Student: Which surface of the target does this binder cover?

Tutor: A stretch of strands, the helices beside them and the surrounding loops. The target is an Activator of Hsp90 ATPase homologue 1/2-like C-terminal domain-containing protein from Bacilli, and the design is an 83-residue helical minibinder. All structures and changes in binding here are computed, not measured.

Student: The target sequence is: MTIEKKKNKIIFTRTFSAPINKVFDAYTKRELFEQWFHPQDASVTVYDFNATKGGNAFYAIQAPQMTSYTIAEYLQVDAPYYIEYLDYFATSKGEKDTSMPGMHITLNFEEVKGKTTVTSTSTFPTESAAQQAIDMGVETGMNSTLNQLEKLLNQK

The starting binder, our first incumbent, is: MEEILRRILKLIGGDEKKLKKRLKKFVEVAKEIPPPGKYMFVFFGVLDDALKEKDKEKVRETLEEMDKLIEKLEENHKEEKNQ

Structure prediction before any mutation:
């Protein structure tokens, strides 16, 4: 996995030993997404899931002492190459928390020789916010969740 | 984190150990929530900007907002267990 900052964007790149359709399905199929989209020592509960253009997902991440609710709004889903979405905090009733702006995220998928590289780009409102995320160790948290995806993909 | 901690203490004072514990807890939570801390790391960007402008009230306000977010995430968890 590599991490790079370009102004207010943080770019994570990770390669999986799996075909592109399998990796893409893990992001877009509820029954796969709910198995891996959580950091180590946590869990995910999916309440609603429609990963298509104009669709939404509503889910909870449960860590040992904390629960975070999420609404994801999908702006673009071009299987198996591209996903673009906004990530919001939410209430337990599935209401977006509009006191915080949605985090803009793109995912690009590319397969070369049976391995799929996922490039995740997160946009912060300022370069300072992106730099602080780097300085505070955002890479470790991202690796924790992507390690769960790697485990799922290695299950045949 | 040590640099931003020092700047906060220089501007508004306070108990160094208590503030360090608050900031460390916030970072540890932020690292656990995908995608990368959601918007939690934005608060450090807001703090950095407020510190550059020596805006004491914005620094205090931002620290309180960070505490409220942590409390909300903890409360969400307790409510799930009571169901």
């Amino acid at each position: 996995m590599t991490i790079e900052k370009k102004k207010n964007k943080i770019i994570f790149t990770r390669t999986f030993s799996a075909p592109i359709n399998k990796v893409f399905d893990a992001y877009t199929k509820r029954e796969l997404f709910e198995q891996w989209f959580h950091p180590q020592d946590a869990s995910v509960t999916v309440y609603d899931f429609n990963a298509t253009k104009g669709g939404n997902a509503f889910y909870a991440i449960q860590a040992p002492q904390m629960t975070s609710y999420t609404i994801a709004e999908y702006l673009q889903v071009d299987a198996p190459y591209y996903i673009e979405y906004l990530d919001y905090f939410a209430t337990s009733k599935g209401e977006k928390d509009t006191s915080m702006p949605g985090m803009h995220i793109t995912l690009n998928f590319e397969e070369v020789k049976g391995k799929t590289t996922v490039t995740s780009t997160s946009t912060f409102p300022t370069e300072s916010a992106a730099q602080q995320a780097i300085d505070m160790g955002v890479e470790t948290g991202m690796n924790s969740t992507l390690n769960q995806l790697e485990k799922l993909l290695n299950q045949k | 984190m040590e640099e931003i901690l020092r700047r906060i203490l220089k501007l508004i004072g306070g108990d160094e150990k208590k503030l360090k514990k608050r900031l460390k807890k916030f970072v540890e939570v932020a690292k656990e929530i995908p995608p990368p801390g959601k918007y939690m790391f934005v608060f450090f960007g807001v703090l950095d900007d407020a510190l550059k402008e020596k805006d004491k009230e914005k620094v205090r306000e931002t620290l309180e907002e960070m505490d409220k977010l942590i409390e909300k995430l903890e409360e969400n968890h307790k409510e799930e267990k009571n169901q």

Each variant is built on the incumbent, the best design so far, and compared with it. What comes of binder mutations Pro34 to Glu in a loop, Pro35 to Arg in helix 3 and Leu73 to Phe in helix 4?

Tutor: Predicted affinity is much lower. Pro34 rests against target Phe37, Pro39, Ile61 and Thr145, whereas Glu34 hydrogen-bonds to target Ser68. Arg35 forms a salt bridge with target Asp87, but Phe73 loses the backbone hydrogen bond to target Thr67, and the binder shifts. No single mutation can be blamed.

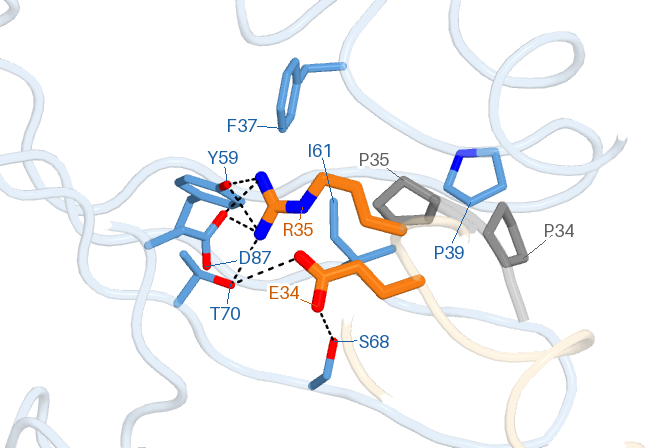
Pro35 to Arg and Pro34 to Glu, with the old binder laid onto the new pose, show old side chains in gray, new in orange, and target residues including Phe37, Ser68 and Asp87 in blue. Throughout, dashed lines are the polar contacts of just the one model drawn; the text counts only contacts that most of the models share.

Student: And Tyr39 to Arg, in helix 3?

Tutor: This variant is predicted to bind more tightly and becomes the incumbent. Tyrosine lies against target Met100, Pro101, Met103 and Pro125. Arginine keeps Met103, reaches target Phe89, hydrogen-bonds to the backbone of target Asp87 and Tyr88, and pairs with Asp87's charge. A flexible chain may suit this spot better than a broad ring.

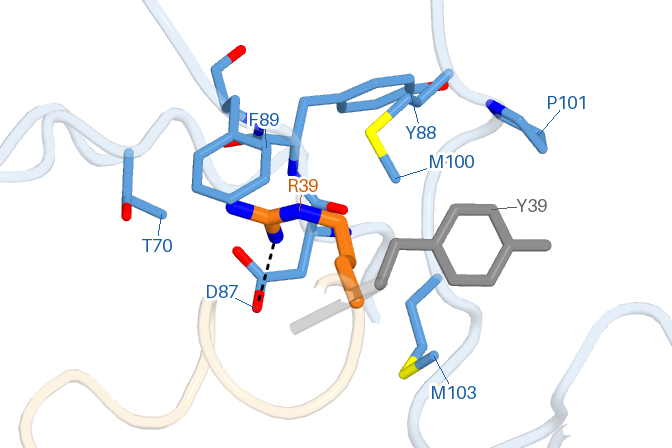
Tyr39 to Arg is shown with target Asp87, Tyr88, Phe89 and Met103.

Student: What about Glu32 to Asn in helix 2, Phe41 to Ala in helix 3 and Leu73 to Tyr?

Tutor: It underperforms badly in silico. Phe41 touches target Ala133, Met136 and Val138, while alanine reaches only Ala133. Position 32 stays peripheral, and Tyr73 keeps leucine's contacts and adds target Phe89. The missing ring is a plausible cause, though it is not isolated.

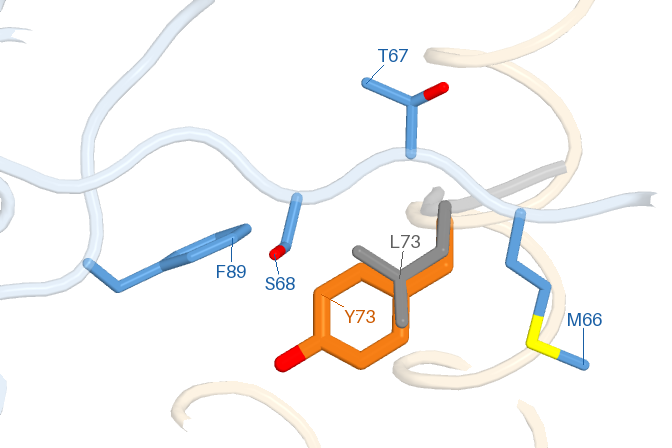
Leu73 to Tyr appears beside target Met66, Thr67, Ser68 and Phe89.

Student: And Phe41 to Gln alone?

Tutor: It is expected to be a far weaker binder. Glutamine still meets target Ala133 and Val138 but loses Met136. This hydrophobic patch seems to need a large nonpolar partner, which a polar amide cannot replace.

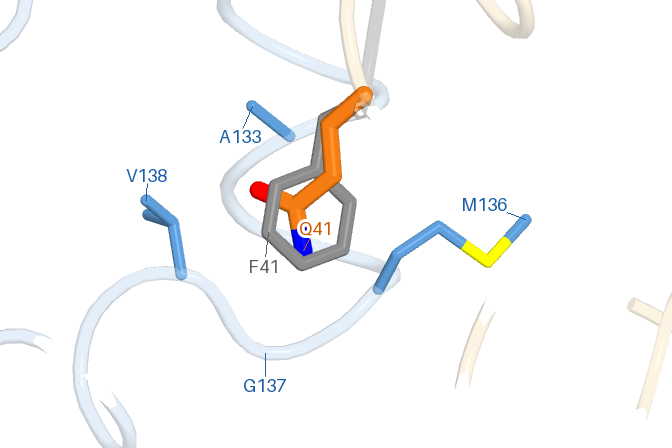
Phe41 to Gln faces target Ala133, Met136 and Val138.

Student: How does Ile4 to Arg, in helix 1, fare?

Tutor: Predicted affinity is lower. Isoleucine only grazes target Gln132 and Met136. Arginine hydrogen-bonds to Gln132, but binder Asp48 loses its contact there and its hydrogen bond to target Ser128. The new bond may come at a neighbour's expense.

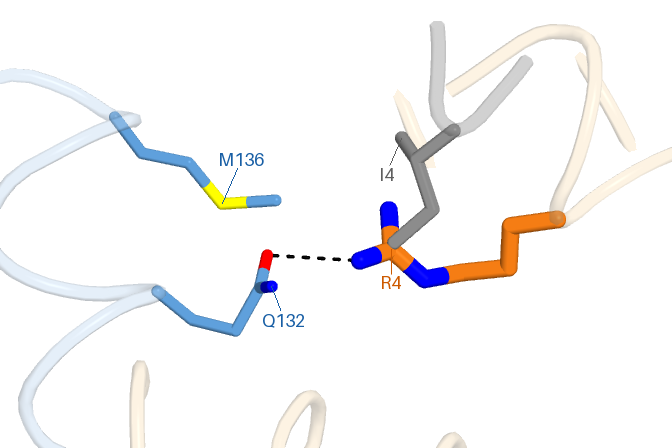
Ile4 to Arg is drawn with target Gln132 and Met136.

Student: What of Lys31 to Phe in helix 2, with Phe44 to Ala and Asp48 to Pro in helix 3?

Tutor: By the model, it is much less likely to bind. Position 31 moves from target Thr140 to Met136, Gly137 and Val138. Ala44 loses target Met136, Pro48 loses the bond to target Ser128, and the binder sits differently. Proline may also strain the helix, but these effects cannot be separated.

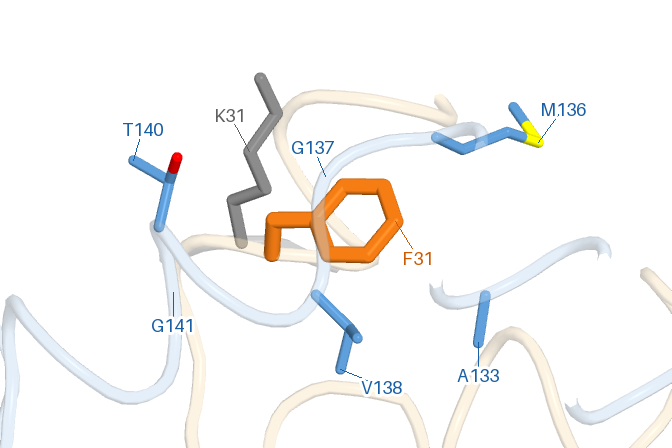
Lys31 to Phe is shown near target Met136, Gly137, Val138 and Thr140.

Student: And Phe41 to Asp, Phe44 to Leu and Leu73 to Ile?

Tutor: Predicted binding is far weaker. The model cannot place this binder reliably, so there are no new contacts to read. A charge facing Phe41's hydrophobic patch is probably costly, though the other mutations may contribute.

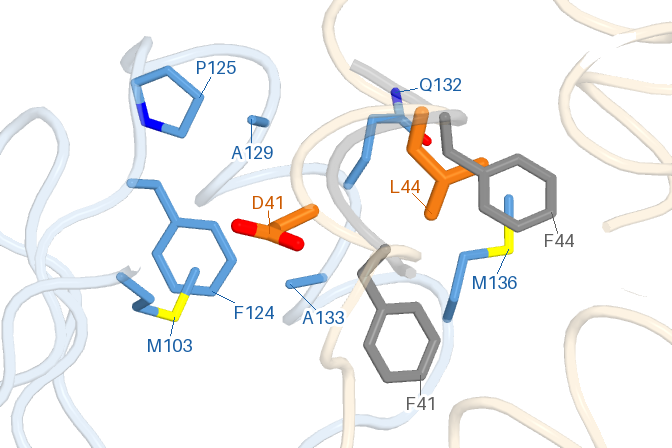
Phe41 to Asp and Phe44 to Leu are laid onto the earlier design's pose, near target Gln132, Ala133 and Met136.

Student: What happens with Lys25 to Ile, Val29 to Gly and Ile33 to Val, all in helix 2?

Tutor: Predicted affinity is about the same, so the incumbent stays. Position 25 skims target Met66 either way, Gly29 largely lets go of it, and position 33 trades target Ile61 for Ser68. These contacts appear adaptable.

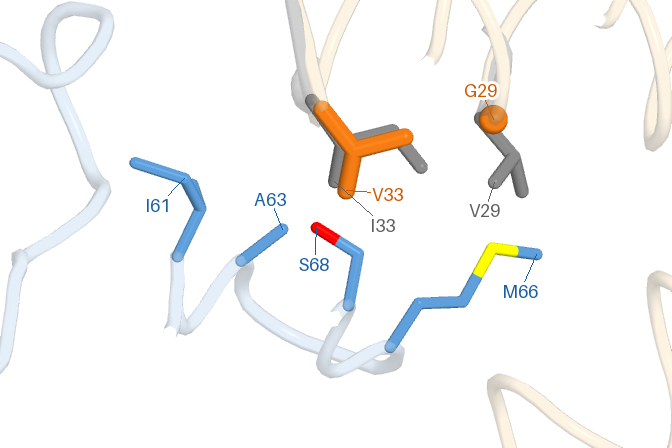
Ile33 to Val and Val29 to Gly appear with target Ile61, Met66 and Ser68.

Student: And Leu69 to Phe, in helix 4?

Tutor: It performs comparably in silico and is not kept. Both side chains lean on target Phe89, and the ring finds no additional partner.

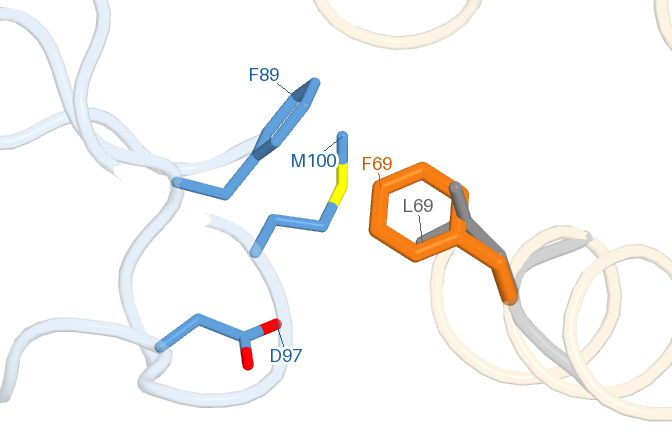
Leu69 to Phe is drawn beside target Phe89, Asp97 and Met100.

Student: What about Lys38 to Ala, Arg39 to Thr and Gly45 to Gln, along helix 3?

Tutor: Expected binding hardly changes, and the incumbent stands. Ala38 gives up lysine's hydrogen bond to target Ser122, and Thr39 loses the salt bridge to target Asp87. Gln45, where glycine offers almost nothing, hydrogen-bonds to target Thr126 and touches Ser128 and Ala129. Gains may offset losses.

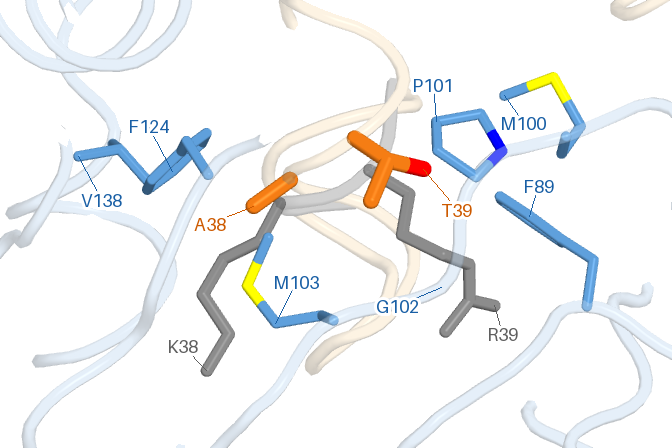
Arg39 to Thr and Lys38 to Ala are shown with target Pro101, Met103 and Phe124.

Student: And Glu80 to Lys, in helix 4?

Tutor: It is about as likely to bind, by the model, so Glu80 remains. Hydrogen bonds to target Thr67 and Tyr69 give way to one with target Tyr47. Hydroxyl groups can partner either charge, which may explain the tolerance.

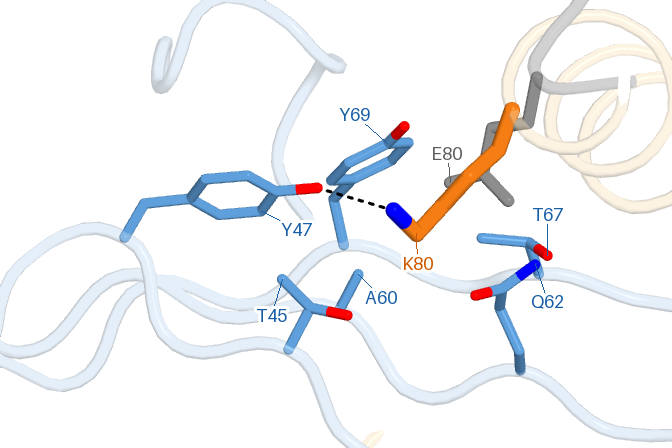
Glu80 to Lys sits among target Tyr47, Gln62, Thr67 and Tyr69.

Student: How about Lys38 to Phe, Arg39 to Asn and Phe41 to Lys?

Tutor: This is predicted to bind much more weakly. Phe38 nestles among target Phe12, Met103, Ser122, Val138 and Met142, but Asn39 lacks the salt bridge and Lys41 loses target Val138. Given the result for glutamine at 41, losing Phe41 is the leading suspect.

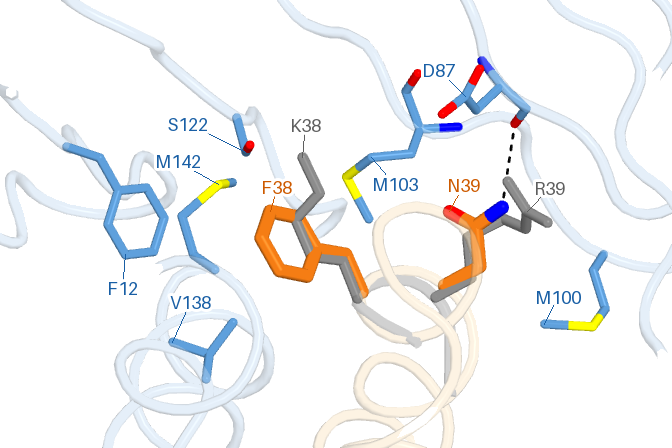
Arg39 to Asn and Lys38 to Phe appear with target Phe12, Asp87, Met103 and Met142.

Student: And Gly45 to Ile?

Tutor: Predicted affinity falls steeply. Isoleucine presses on target Ser128, Ala129 and Gln132, which glycine scarcely reaches, while binder Lys38, Val42 and Phe44 lose target Met142, Phe124 and Gln132 respectively. Glutamine is tolerated here alongside other mutations, so size alone is an unlikely explanation. A stiff, branched side chain may prop the helix away.

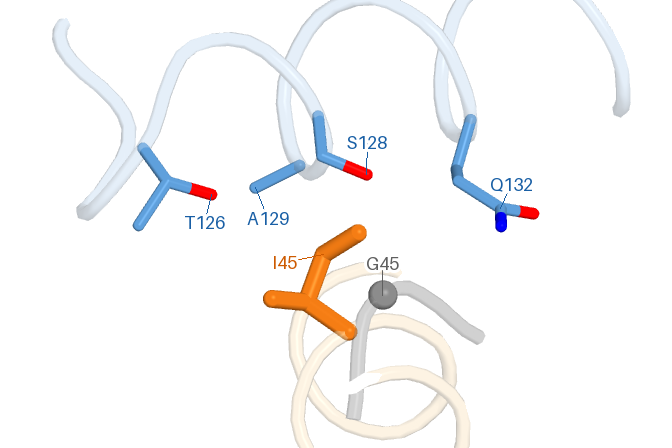
Gly45 to Ile faces target Thr126, Ser128, Ala129 and Gln132.

Student: What does Leu73 to Val do?

Tutor: It makes for a much weaker predicted binder. Valine retains target Met66 and the backbone bond to target Thr67 but misses Ser68, and binder Glu74 loses Met66. Leucine's reach and greater preference for helices may both matter, since the contact changes look small for such a drop.

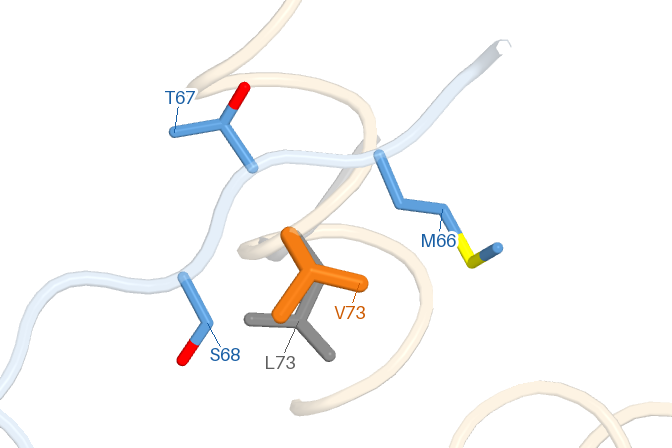
Leu73 to Val is shown against target Met66, Thr67 and Ser68.

Student: And Pro34 to Gly, with Lys38 to Glu and Phe43 to Leu in helix 3?

Tutor: It outperforms the incumbent in silico, so all three mutations join Arg39. Glu38 keeps lysine's contact with target Met103 and hydrogen bond to Ser122, and exchanges target Met142 for Phe12, Phe124 and Val138. Gly34 and Leu43 ease off target Pro39 and Met100 respectively, while binder Lys31 gains a hydrogen bond to the backbone of target Met136. The credit belongs to the set, and the contacts do not explain why a negative charge would suit so nonpolar a pocket.

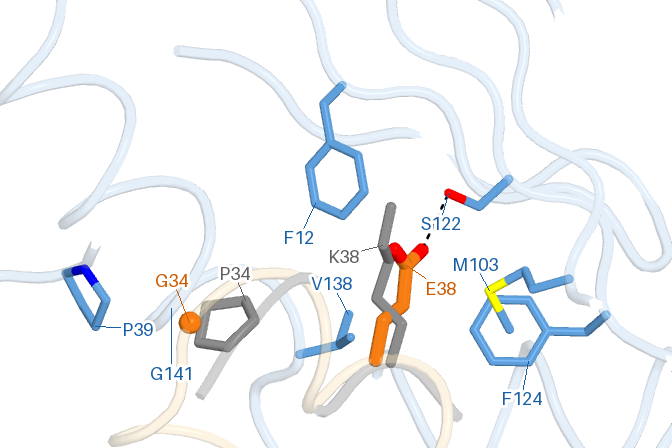
Lys38 to Glu and Pro34 to Gly are drawn with target Phe12, Pro39, Ser122 and Phe124.

Student: What about Lys10 to Glu in helix 1, Glu38 to Met, and Ile70 to Val in helix 4?

Tutor: Predicted affinity holds level, and none is kept. Position 10 makes no lasting contact, and 70 only brushes target Met66. Met38 occupies glutamate's pocket without the hydrogen bond to target Ser122, suggesting that neither that bond nor the charge is essential.

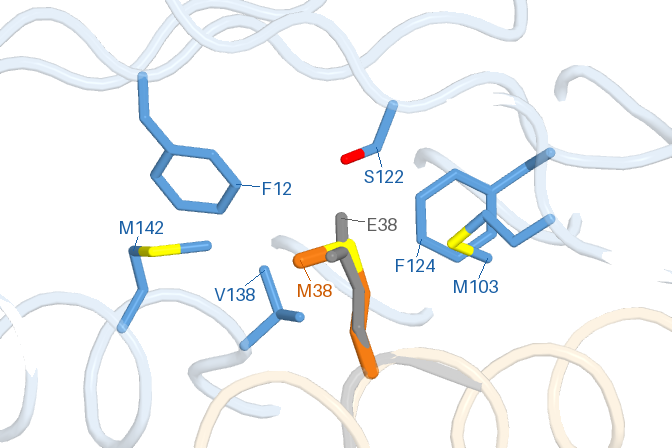
Glu38 to Met sits among target Phe12, Met103, Ser122, Phe124 and Val138.

Student: And Met1 to Trp at the binder's tip, with Glu38 to Ile and Arg39 to Tyr?

Tutor: The model makes it far less likely to bind. Trp1 keeps target Met136, and Ile38 stays in the pocket without the hydrogen bond. Tyr39 leaves target Asp87 and Tyr88 for Met100 and Pro101. That agrees with the earlier preference for arginine over tyrosine, although all three mutations could contribute.

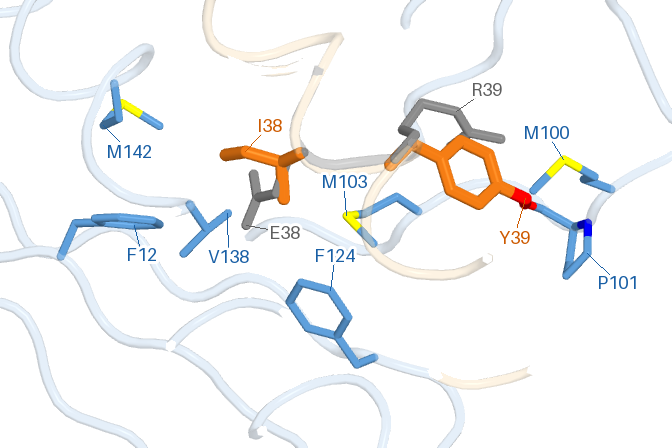
Arg39 to Tyr and Glu38 to Ile appear with target Phe12, Met100, Pro101 and Met103.

Student: What of Pro35 to Lys, Arg39 to Asn and, in helix 4, Glu79 to Lys?

Tutor: It is expected to bind about equally well, leaving the incumbent in place. Lys35 keeps target Phe37 and Met142, and its backbone hydrogen-bonds to target Thr145. Asn39 leaves target Asp87, Tyr88 and Phe89 but bonds to the backbone of target Pro101. Position 79 is marginal either way. Arginine's earlier advantage may therefore come partly from removing tyrosine.

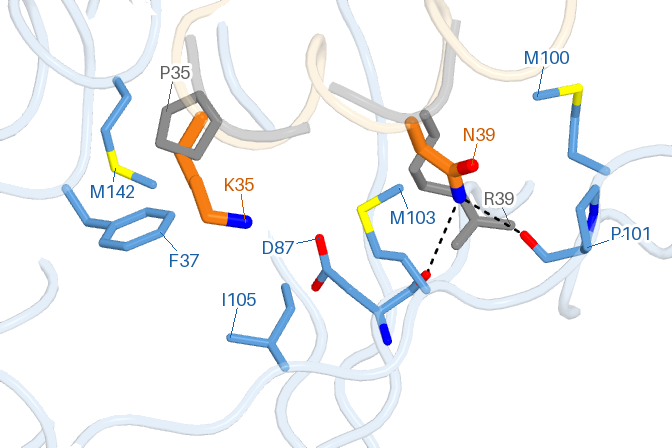
Arg39 to Asn and Pro35 to Lys are shown with target Phe37, Pro101, Met103 and Met142.

Student: Which design is best overall?

Tutor: The one carrying Pro34 to Gly, Lys38 to Glu, Tyr39 to Arg and Phe43 to Leu. Its predicted affinity is far higher than the starting binder's, and its interface is modelled with confidence.

Its sequence is: MEEILRRILKLIGGDEKKLKKRLKKFVEVAKEIGPPGERMFVLFGVLDDALKEKDKEKVRETLEEMDKLIEKLEENHKEEKNQ

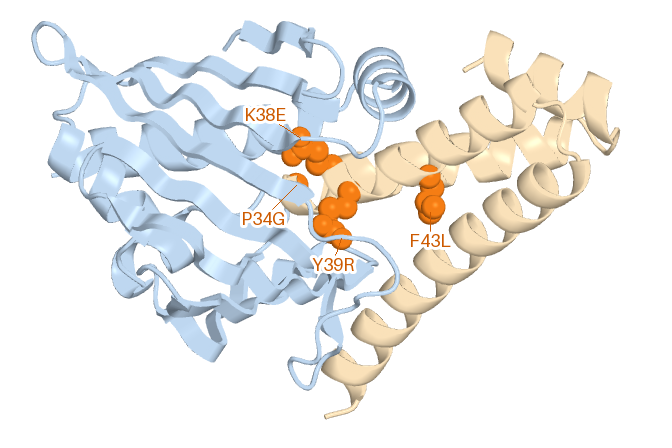
The final complex shows the target in pale blue and the binder in pale orange, with side chains that differ from the start as orange spheres.

Student: So what does this target want from a binder?

Tutor: The predictions favor two hydrophobic anchors on the binder: Phe41 against target Ala133, Met136 and Val138, and Leu73 against target Met66 and Ser68, with its backbone bonded to Thr67. They favor glutamate or methionine at binder position 38, in the pocket around target Phe12 and Phe124, and arginine over tyrosine at 39, near target Asp87 and Phe89. Smaller polar residues also pass at 39 in some combinations.

Binder positions 25, 29, 33, 69 and 80 tolerate the replacements tried. The predictions argue against a small, polar or charged residue at 41, valine at 73, isoleucine at 45, and new contacts that displace existing ones, as arginine at 4 appears to do.